# Side-chain substitutions in a nanobody directed at an Algoriphagus SmpA/OmlA family protein

The starting design is a nanobody (VHH) that lies across strands and neighbouring loops of its target, a SmpA/OmlA family protein from Algoriphagus. All structures here are computed, and every judgement of binding rests on prediction rather than measurement.

Target sequence: MKIRYIVLILVILGVGWFQYDQYQPNRNRENAEKVRLGMTSKEVLHFMGQPDKKSNLFASRVDADTTYQYRAPFASSDGIYISFDKQGRVIHIANE

Starting nanobody: EVQLVESGGGVVQPGGSLRLSCAASGSISSNNSMAWYRQAPGKQRELVALIDDNGNTYSADSVKGRFTISRVNAKDTVYLQMNSLRPEDTALYYCYMVQFIRGEFLSYWGQGTLVTVSS

Here is the predicted structure of the unmutated complex.
Amino acid sequence: MKIRYIVLILVILGVGWFQYDQYQPNRNRENAEKVRLGMTSKEVLHFMGQPDKKSNLFASRVDADTTYQYRAPFASSDGIYISFDKQGRVIHIANE
Amino acid sequence: EVQLVESGGGVVQPGGSLRLSCAASGSISSNNSMAWYRQAPGKQRELVALIDDNGNTYSADSVKGRFTISRVNAKDTVYLQMNSLRPEDTALYYCYMVQFIRGEFLSYWGQGTLVTVSS
């Protein structure tokens, strides 16, 4: 059996899997560009869909209660994070 | 840590103007938002205006067209220009910052500055 043929098949399957795996993160990045300061959590869910994680990040002195985290594309240094105040308004967007 | 110090509050007649300032000091990330909240006696604290590190802004409907949030010449200082003041704007105004560091949000409140709008 030719080793070069086996290696080629594995490369093709790997590339296909990677493209499949990156579809949703790429859409997450595009959709995050539509999110604006002051939007409600309902509006964010409309644009972004359900987050991969919801967390209440403890702030040293504050009630910034809810953060939505979404997968970011490969080679991004961080995920996509959207922070809300206690009234459910977007106060910060970390997208890069 | 971050400390926020507000200034510029005072007593003003209806229709008057005030400019609030908030100076931030300490370990400040470039990835942050700053905001003004206010609380009138017997009411819940409410968001007034918000500005992020790119200069995008938000203002509550009750102050749109009258109040302007800005960051000029420094990321560490935010201003609230309040024009056409009304008695219902009387409140304690708080500076707020949220910053993002290594996958975490950290947030900070100032002590507040009092704005009184009365004849």
């Amino acid at each position: 059996m030719k080793i070069r043929y086996i290696v080629l098949i594995l490369v093709i399957l790997g590339v296909g899997w990677f493209q499949y795996d990156q579809y949703q993160p790429n859409r997450n990045r595009e959709n995050a560009e539509k999110v604006r300061l002051g939007m409600t959590s309902k509006e964010v869910l409309h644009f972004m869909g359900q987050p991969d994680k919801k967390s209440n990040l403890f702030a040293s002195r504050v009630d910034a209660d809810t953060t939505y985290q979404y997968r970011a594309p490969f080679a991004s240094s961080d995920g996509i994070y959207i922070s809300f105040d206690k009234q459910g308004r977007v106060i910060h967007i970390a997208n890069e | 840590e971050v400390q926020l110090v507000e200034s510029g509050g005072g007593v003003v007649q209806p229709g008057g103007s005030l400019r609030l300032s908030c100076a931030a000091s300490g370990s400040i990330s470039s990835n942050n938002s700053m905001a003004w909240y206010r609380q009138a006696p017997g009411k819940q604290r409410e968001l007034v205006a918000l500005i992020d590190d790119n200069g995008n802004t938000y203002s509550a409907d009750s102050v749109k067209g009258r109040f302007t949030i800005s960051r000029v010449n420094a990321k560490d200082t935010v201003y609230l220009q309040m024009n056409s003041l009304r008695p219902e704007d009387t409140a304690l105004y708080y500076c707020y910052m949220v910053q993002f560091i290594r996958g975490e949000f950290l947030s900070y409140w100032g002590q507040g500055t009092l704005v009184t709008v009365s004849s």

Residues are numbered sequentially along each chain, not by an antibody convention. The nanobody's CDR1 hydrogen-bonds to target I91 and H92, while CDR2 covers target L37, G38 and I91. CDR3 also meets I91, and spreads its aromatic side chains from target L57 to the strands bearing Y81 and H92. From the framework, binder Y37 hydrogen-bonds to target D85, E1 forms a salt bridge with target R61, and W109 rests on target V62.

Each candidate carries substitutions in the nanobody and is compared with the current lead, initially the starting design.

## 1. Y58T and V98H

Y58T shortens a CDR2 residue covering target L37 and G38, and V98H replaces a CDR3 valine touching target I91. Against the current lead, predicted binding is far weaker. No reliable placement emerges. Lost aromatic surface or a polar ring beside I91 could each be responsible.

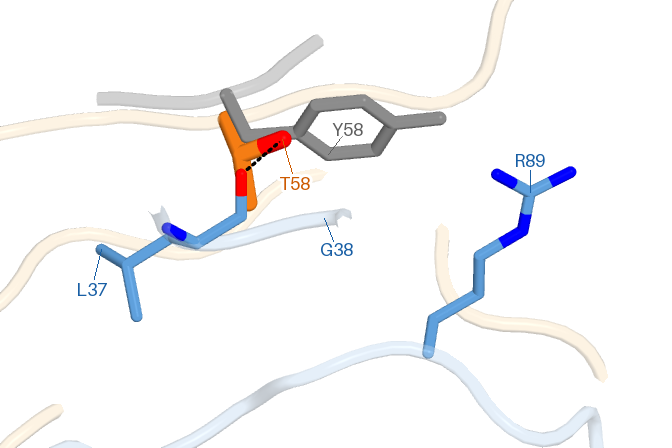
Y58T near target L37, G38 and R89, with the old side chain gray, the new one orange and target residues blue. Throughout, dashed lines are the polar contacts of just the one model drawn; the text goes by what most predictions agree on, which may be fewer bonds.

## 2. L50N and F105Y

L50N alters a CDR2 leucine resting on target L37 and I91. F105Y adds a hydroxyl to the CDR3 ring that meets target L57, T67, Y81, S83 and H92. Modelled binding is greatly reduced, and the pose is uncertain. An amide plausibly suits the hydrophobic L37 and I91 poorly, but this pair cannot assign the loss.

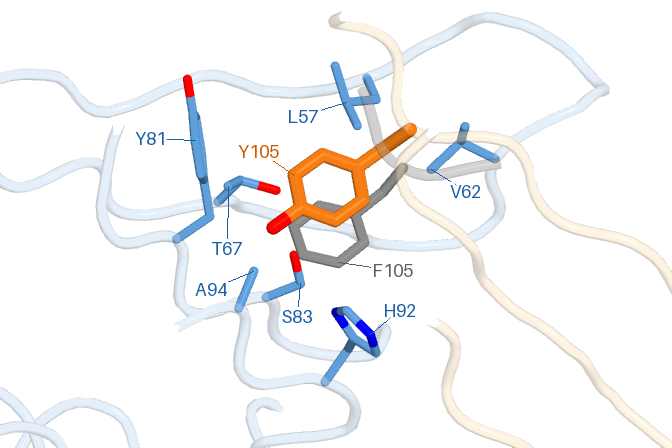
F105Y among target L57, T67, Y81, S83 and H92.

## 3. L50W and Y96S

L50W enlarges the residue against target L37 and I91, while Y96S removes a CDR3 ring touching I91. The expected affinity trails that of the current lead by a wide margin. With no dependable pose, crowding at one position and a gap at the other are only possibilities.

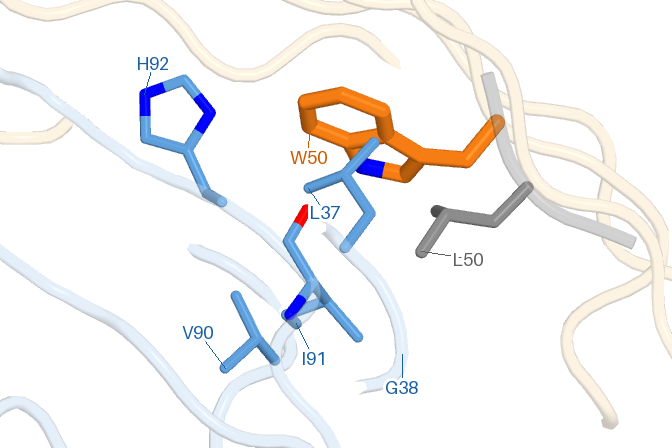
L50W beside target L37, G38 and I91.

## 4. S33M

S33M replaces a CDR1 serine that hydrogen-bonds to the backbone of target I91, and both touches and hydrogen-bonds to target H92. The prediction is a severely impaired binder with no settled position. Methionine is longer and cannot donate a side-chain hydrogen bond, so it probably leaves the target backbone without its partner.

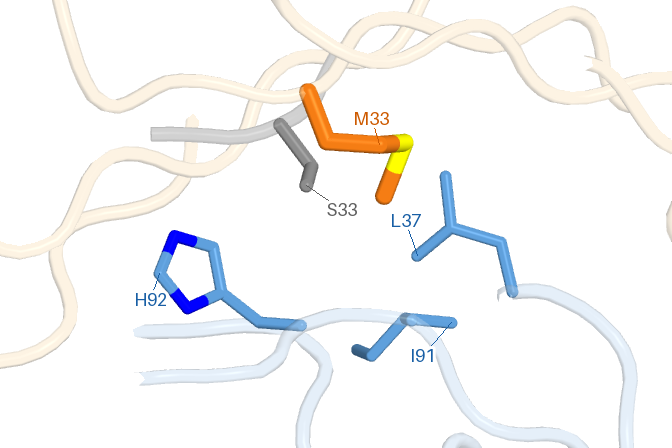
S33M near target L37, I91 and H92.

## 5. Y96I and S107F

Y96I replaces the ring against target I91, and S107F enlarges a CDR3 serine touching target V62. Together they are predicted to impair binding greatly. The complex is too uncertain to interpret, but hydrophobic replacements alone seem insufficient beside these hydrophobic target residues.

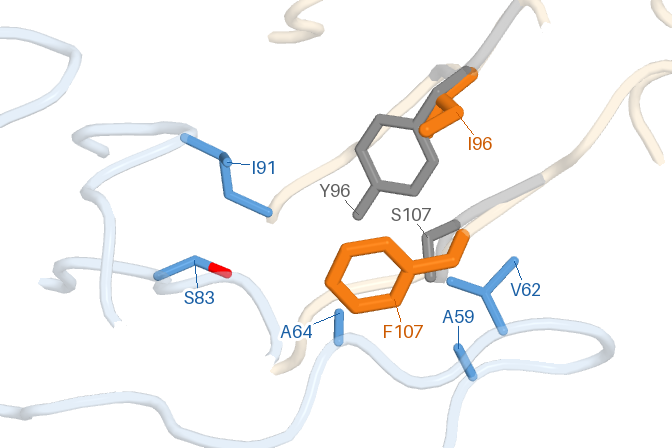
S107F and Y96I laid onto the earlier design's pose, near target A59, V62 and I91.

## 6. Y58D and S107D

Y58D and S107D introduce carboxylates where the nanobody meets target L37 and G38, and target V62, respectively. Relative to the current lead, computed binding is much weaker. No credible pose results. Either charge could be costly to bury against a nonpolar surface.

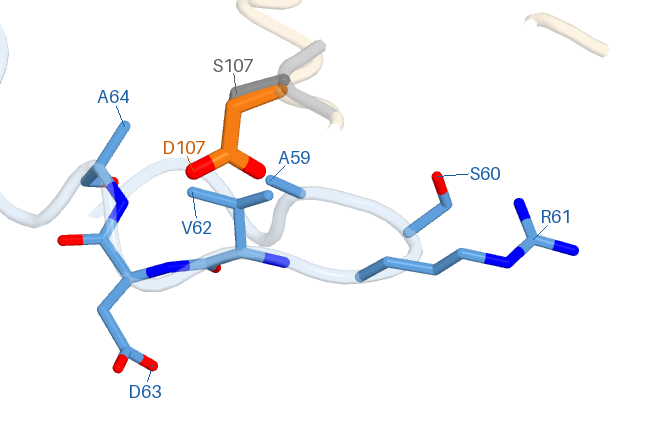
S107D laid onto the earlier design's pose, near target R61, V62 and D63.

## 7. Y96W and S107L

Y96W enlarges the ring on target I91, and S107L adds bulk next to target V62. Predicted binding falls sharply, and the nanobody cannot be placed reliably. Crowding at either site is conceivable.

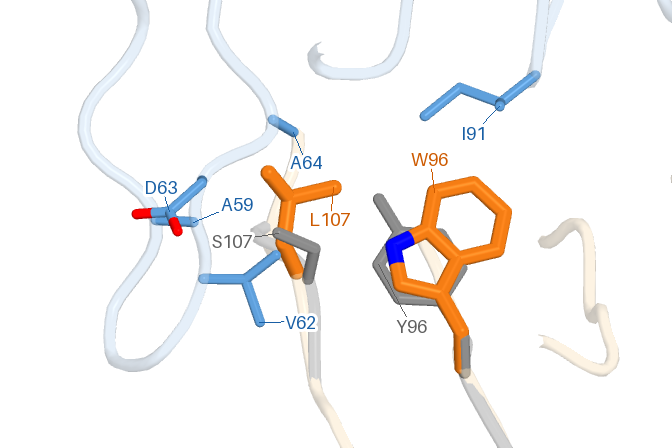
S107L and Y96W laid onto the earlier design's pose, near target V62, D63 and I91.

## 8. Y58G and Y96W

Y58G removes the side chain covering target L37 and G38, while Y96W again changes the ring against target I91. The modelled affinity lies far below that of the current lead, with no trustworthy pose. Glycine gives up surface and may loosen CDR2, though its share of the loss is unknown.

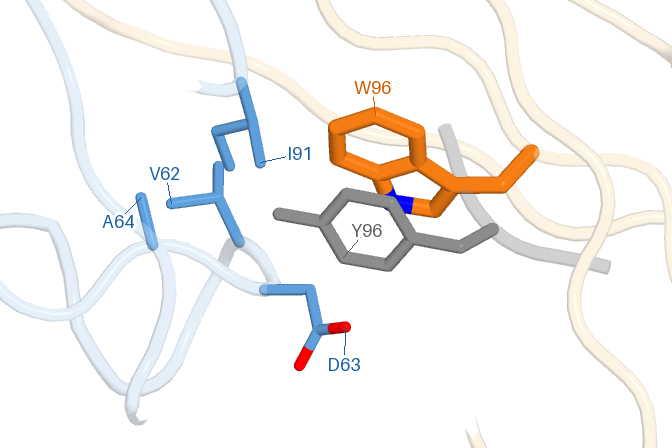
Y96W beside target V62, D63, A64 and I91.

## 9. Y96W

Y96W now appears alone, replacing the tyrosine that touches target I91. This candidate is predicted to be a greatly impaired binder, and its placement is unresolved. Tryptophan by itself could therefore account for candidates 7 and 8. Since the serine and isoleucine variants also fare poorly, albeit in pairs, the site may need tyrosine's particular shape and hydroxyl.

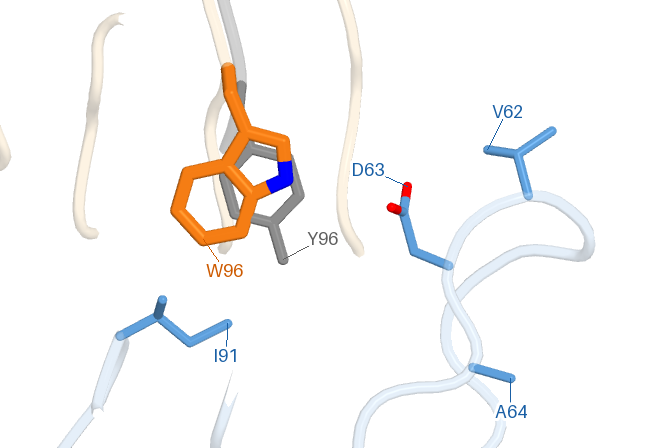
Y96W on its own, near target V62, D63, A64 and I91.

## 10. S33H and L106V

S33H replaces the serine bonded to target I91 and H92, and L106V shortens a CDR3 residue with no persistent target contact. The pair severely impairs computed binding and leaves the pose undetermined. Histidine may be too bulky to reproduce serine's bonds, although valine could also disturb the loop.

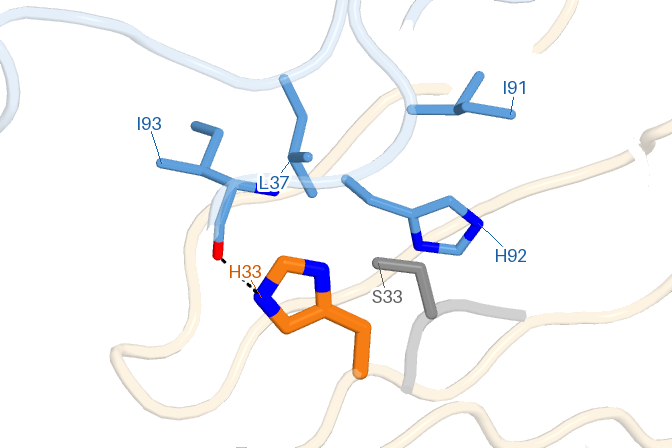
S33H near target I91, H92 and I93.

## 11. G103K

G103K gives a side chain to a CDR3 glycine that only grazes target Y81. Against the current lead, predicted binding is stronger. The lysine lies along Y81 and reaches target D78. Its methylene groups probably suit the aromatic ring, while its positive tip complements the aspartate. G103K is carried forward in the new lead.

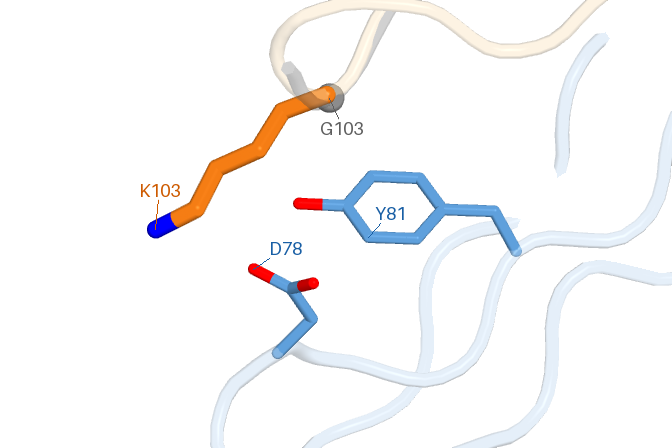
G103K beside target D78 and Y81.

## 12. L50Y and L106W

L50Y places a ring where leucine meets target L37 and I91, and L106W enlarges a residue lacking stable target contacts. Modelled binding is strongly reduced, with no convincing pose. As with L50W, an aromatic group may not fit at position 50, but neither has been tested alone.

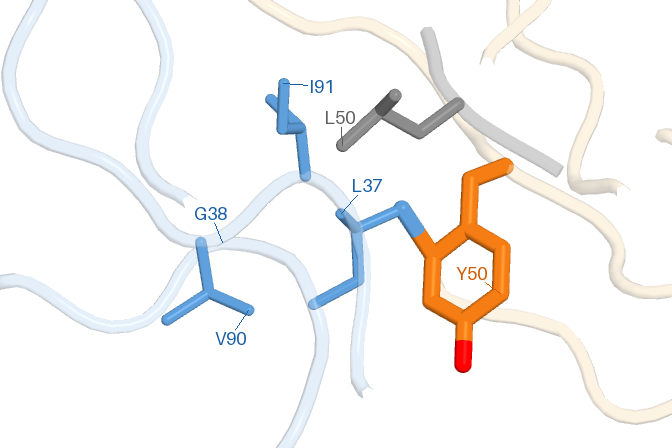
L50Y near target L37, V90 and I91.

## 13. S33N and L50I

S33N changes the serine bonded to target I91 and H92, and L50I rebranches the side chain against target L37 and I91. The expected affinity exceeds that of the current lead.

Binder N33 keeps the hydrogen bond to the I91 backbone and still touches H92, though it no longer bonds to it. Binder N31 gains a backbone hydrogen bond to H92, and I50 retains leucine's contacts. A compact donor and a similarly sized aliphatic group seem to preserve the fit, although neither can be credited separately. Both join G103K in the lead.

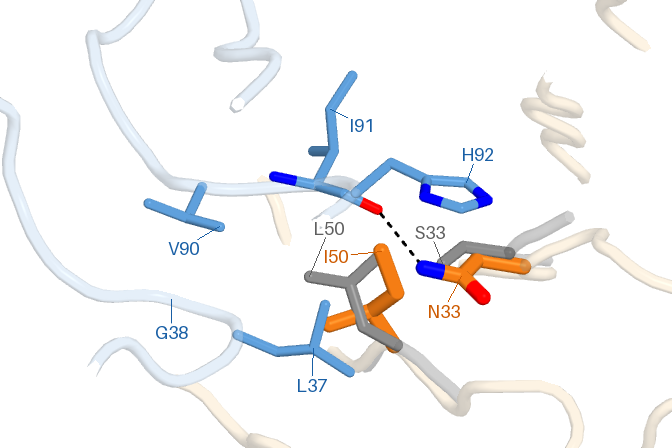
S33N and L50I against target L37, I91 and H92.

## 14. I51Y and Y96S

I51Y enlarges a CDR2 residue in marginal contact with target L37. Y96S replaces a tyrosine that, in the current lead, touches target I91 and hydrogen-bonds to target D65. The prediction is a much poorer binder without a defined pose. Serine is probably too short for either tyrosine interaction, and the added ring may also disturb CDR2.

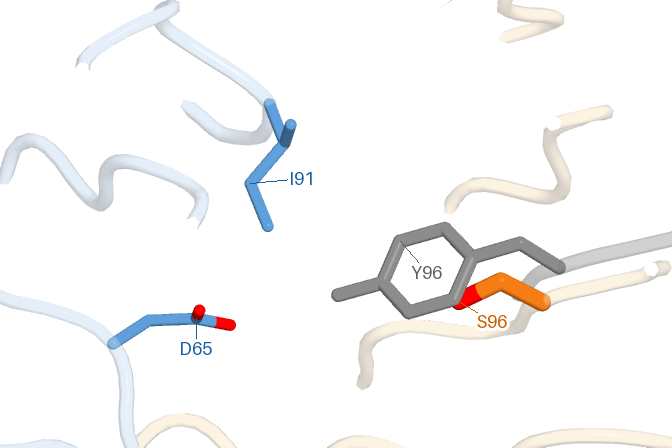
Y96S near target D65 and I91.

## 15. N31D and Y58Q

N31D alters a CDR1 residue that hydrogen-bonds to target H92 through its backbone and side chain. Y58Q replaces the ring over target L37 and G38. These substitutions greatly impair predicted binding.

Binder D31 still bonds to H92 but loses the backbone interaction, and Q58 touches L37 but not G38. Either loss may matter. The poor showing of every Y58 variant, each paired with another substitution, is consistent with a need for a flat ring there.

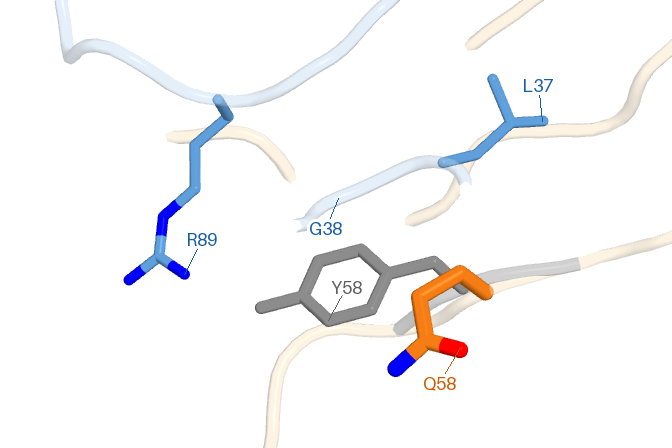
Y58Q beside target L37, G38 and R89.

## 16. I50Q and F100Y

I50Q puts an amide against target L37 and I91, and F100Y adds a hydroxyl to a CDR3 ring touching target Y81 and A94. Compared with the current lead, computed binding is far weaker and the placement unreliable. The resemblance to L50N suggests that polarity is unwelcome at position 50, though F100Y may contribute.

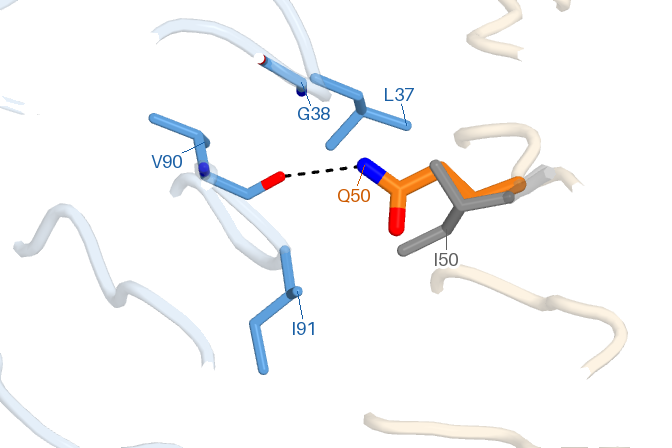
I50Q near target L37, V90 and I91.

## 17. V98Y and E104Y

V98Y enlarges a valine now touching target I91 and H92, while E104Y replaces a CDR3 glutamate with no lasting target contact. Predicted binding drops steeply.

Binder Y98 touches I91 and hydrogen-bonds to its backbone, while Y104 finds no steady partner. The pose shifts, bringing binder F100 against target L57 and H92, and binder F105 against I91. However, binder N31 loses its backbone bond to H92, and N33 loses both its I91 bond and its H92 contact. The larger residue 98 may displace CDR1, at a cost the new contacts do not repay.

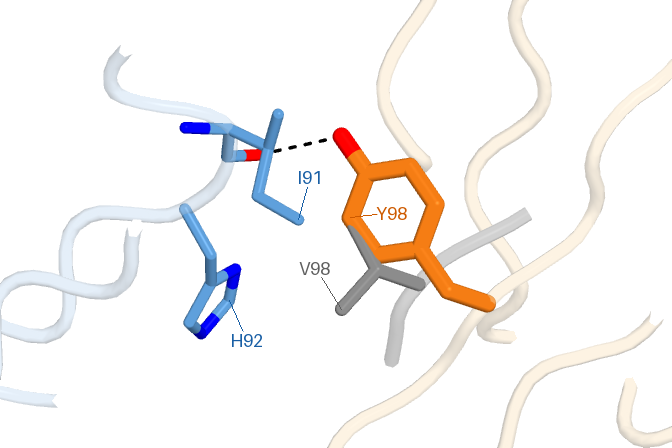
V98Y beside target I91 and H92.

## 18. E104L and F105Y

E104L replaces the same unengaged glutamate, and F105Y modifies the ring now lying against target T67, Y81, I82, S83 and H92. The modelled affinity surpasses that of the current lead.

Binder L104 meets target A59. Y105 touches target L57, F58, T67, S83 and H92, hydrogen-bonds to S83 and H92, and pairs its backbone with those of L57 and A59. Binder V98 and S107 gain contact with F58, and F100 with H92, while V98 leaves I91 and N33 leaves H92.

The hydroxyl appears to suit the polar strand residues as CDR3 settles against the target loop. This casts suspicion on L50N in candidate 2, although the background differs. Neither substitution is isolated, and both are retained.

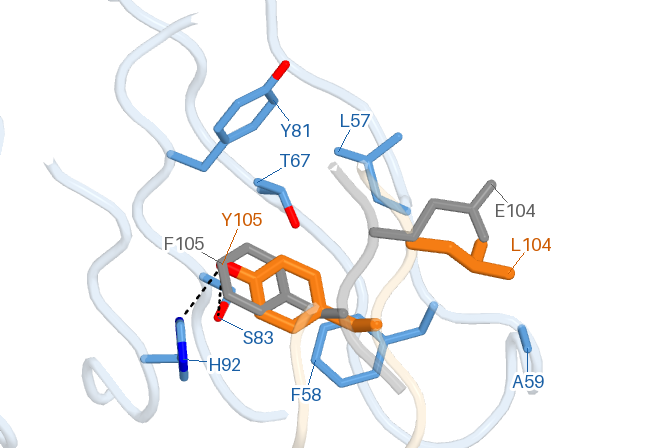
F105Y and E104L among target L57, F58, A59, S83 and H92.

## The final design and what the target favors

Candidate 18 is the best design overall, combining S33N, L50I, G103K, E104L and F105Y. It is predicted to bind far more strongly than the starting design, with moderate confidence in its interface.

Final nanobody: EVQLVESGGGVVQPGGSLRLSCAASGSISSNNNMAWYRQAPGKQRELVAIIDDNGNTYSADSVKGRFTISRVNAKDTVYLQMNSLRPEDTALYYCYMVQFIRKLYLSYWGQGTLVTVSS

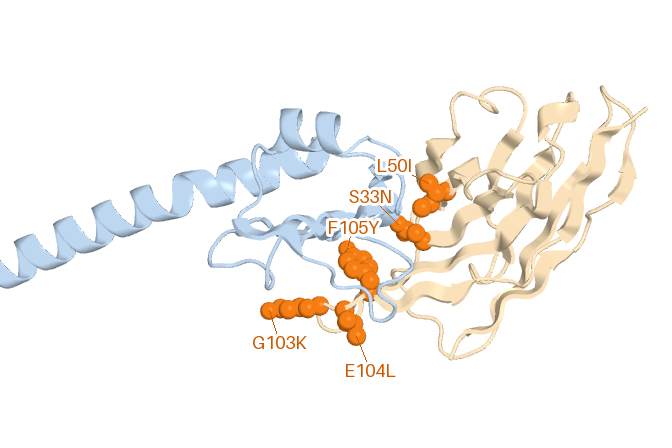
The final complex, with the target pale blue, the nanobody pale orange and side chains differing from the start as orange spheres.

The predictions favor a closely fitted hydrophobic cover for target L37, G38 and I91: a medium aliphatic side chain at binder position 50, and tyrosines at 58 and 96. Binder Y58 also hydrogen-bonds to target R89 in the final model. At the strand bearing I91 and H92, they favor a compact hydrogen-bond donor at binder position 33, supported by the N31 backbone, with a small V98 and an aromatic F100 nearby.

Elsewhere in CDR3, lysine at 103 is favored, forming a salt bridge with target D78 and resting on Y81. So is the pairing of leucine at 104 with tyrosine at 105, which engages the target's L57 to A59 loop along with S83 and H92. Polar contacts complete the interface, from binder Y37 to target D85 and from binder S107 and W109 to target D63.

The clearest substitutions to avoid are S33M and Y96W, each heavily disfavored on its own. More tentatively, because the evidence comes from pairs, the predictions disfavor amides or aromatic rings at 50, loss of the tyrosine at 58 or 96, bulk at 98, and large or acidic side chains at 107.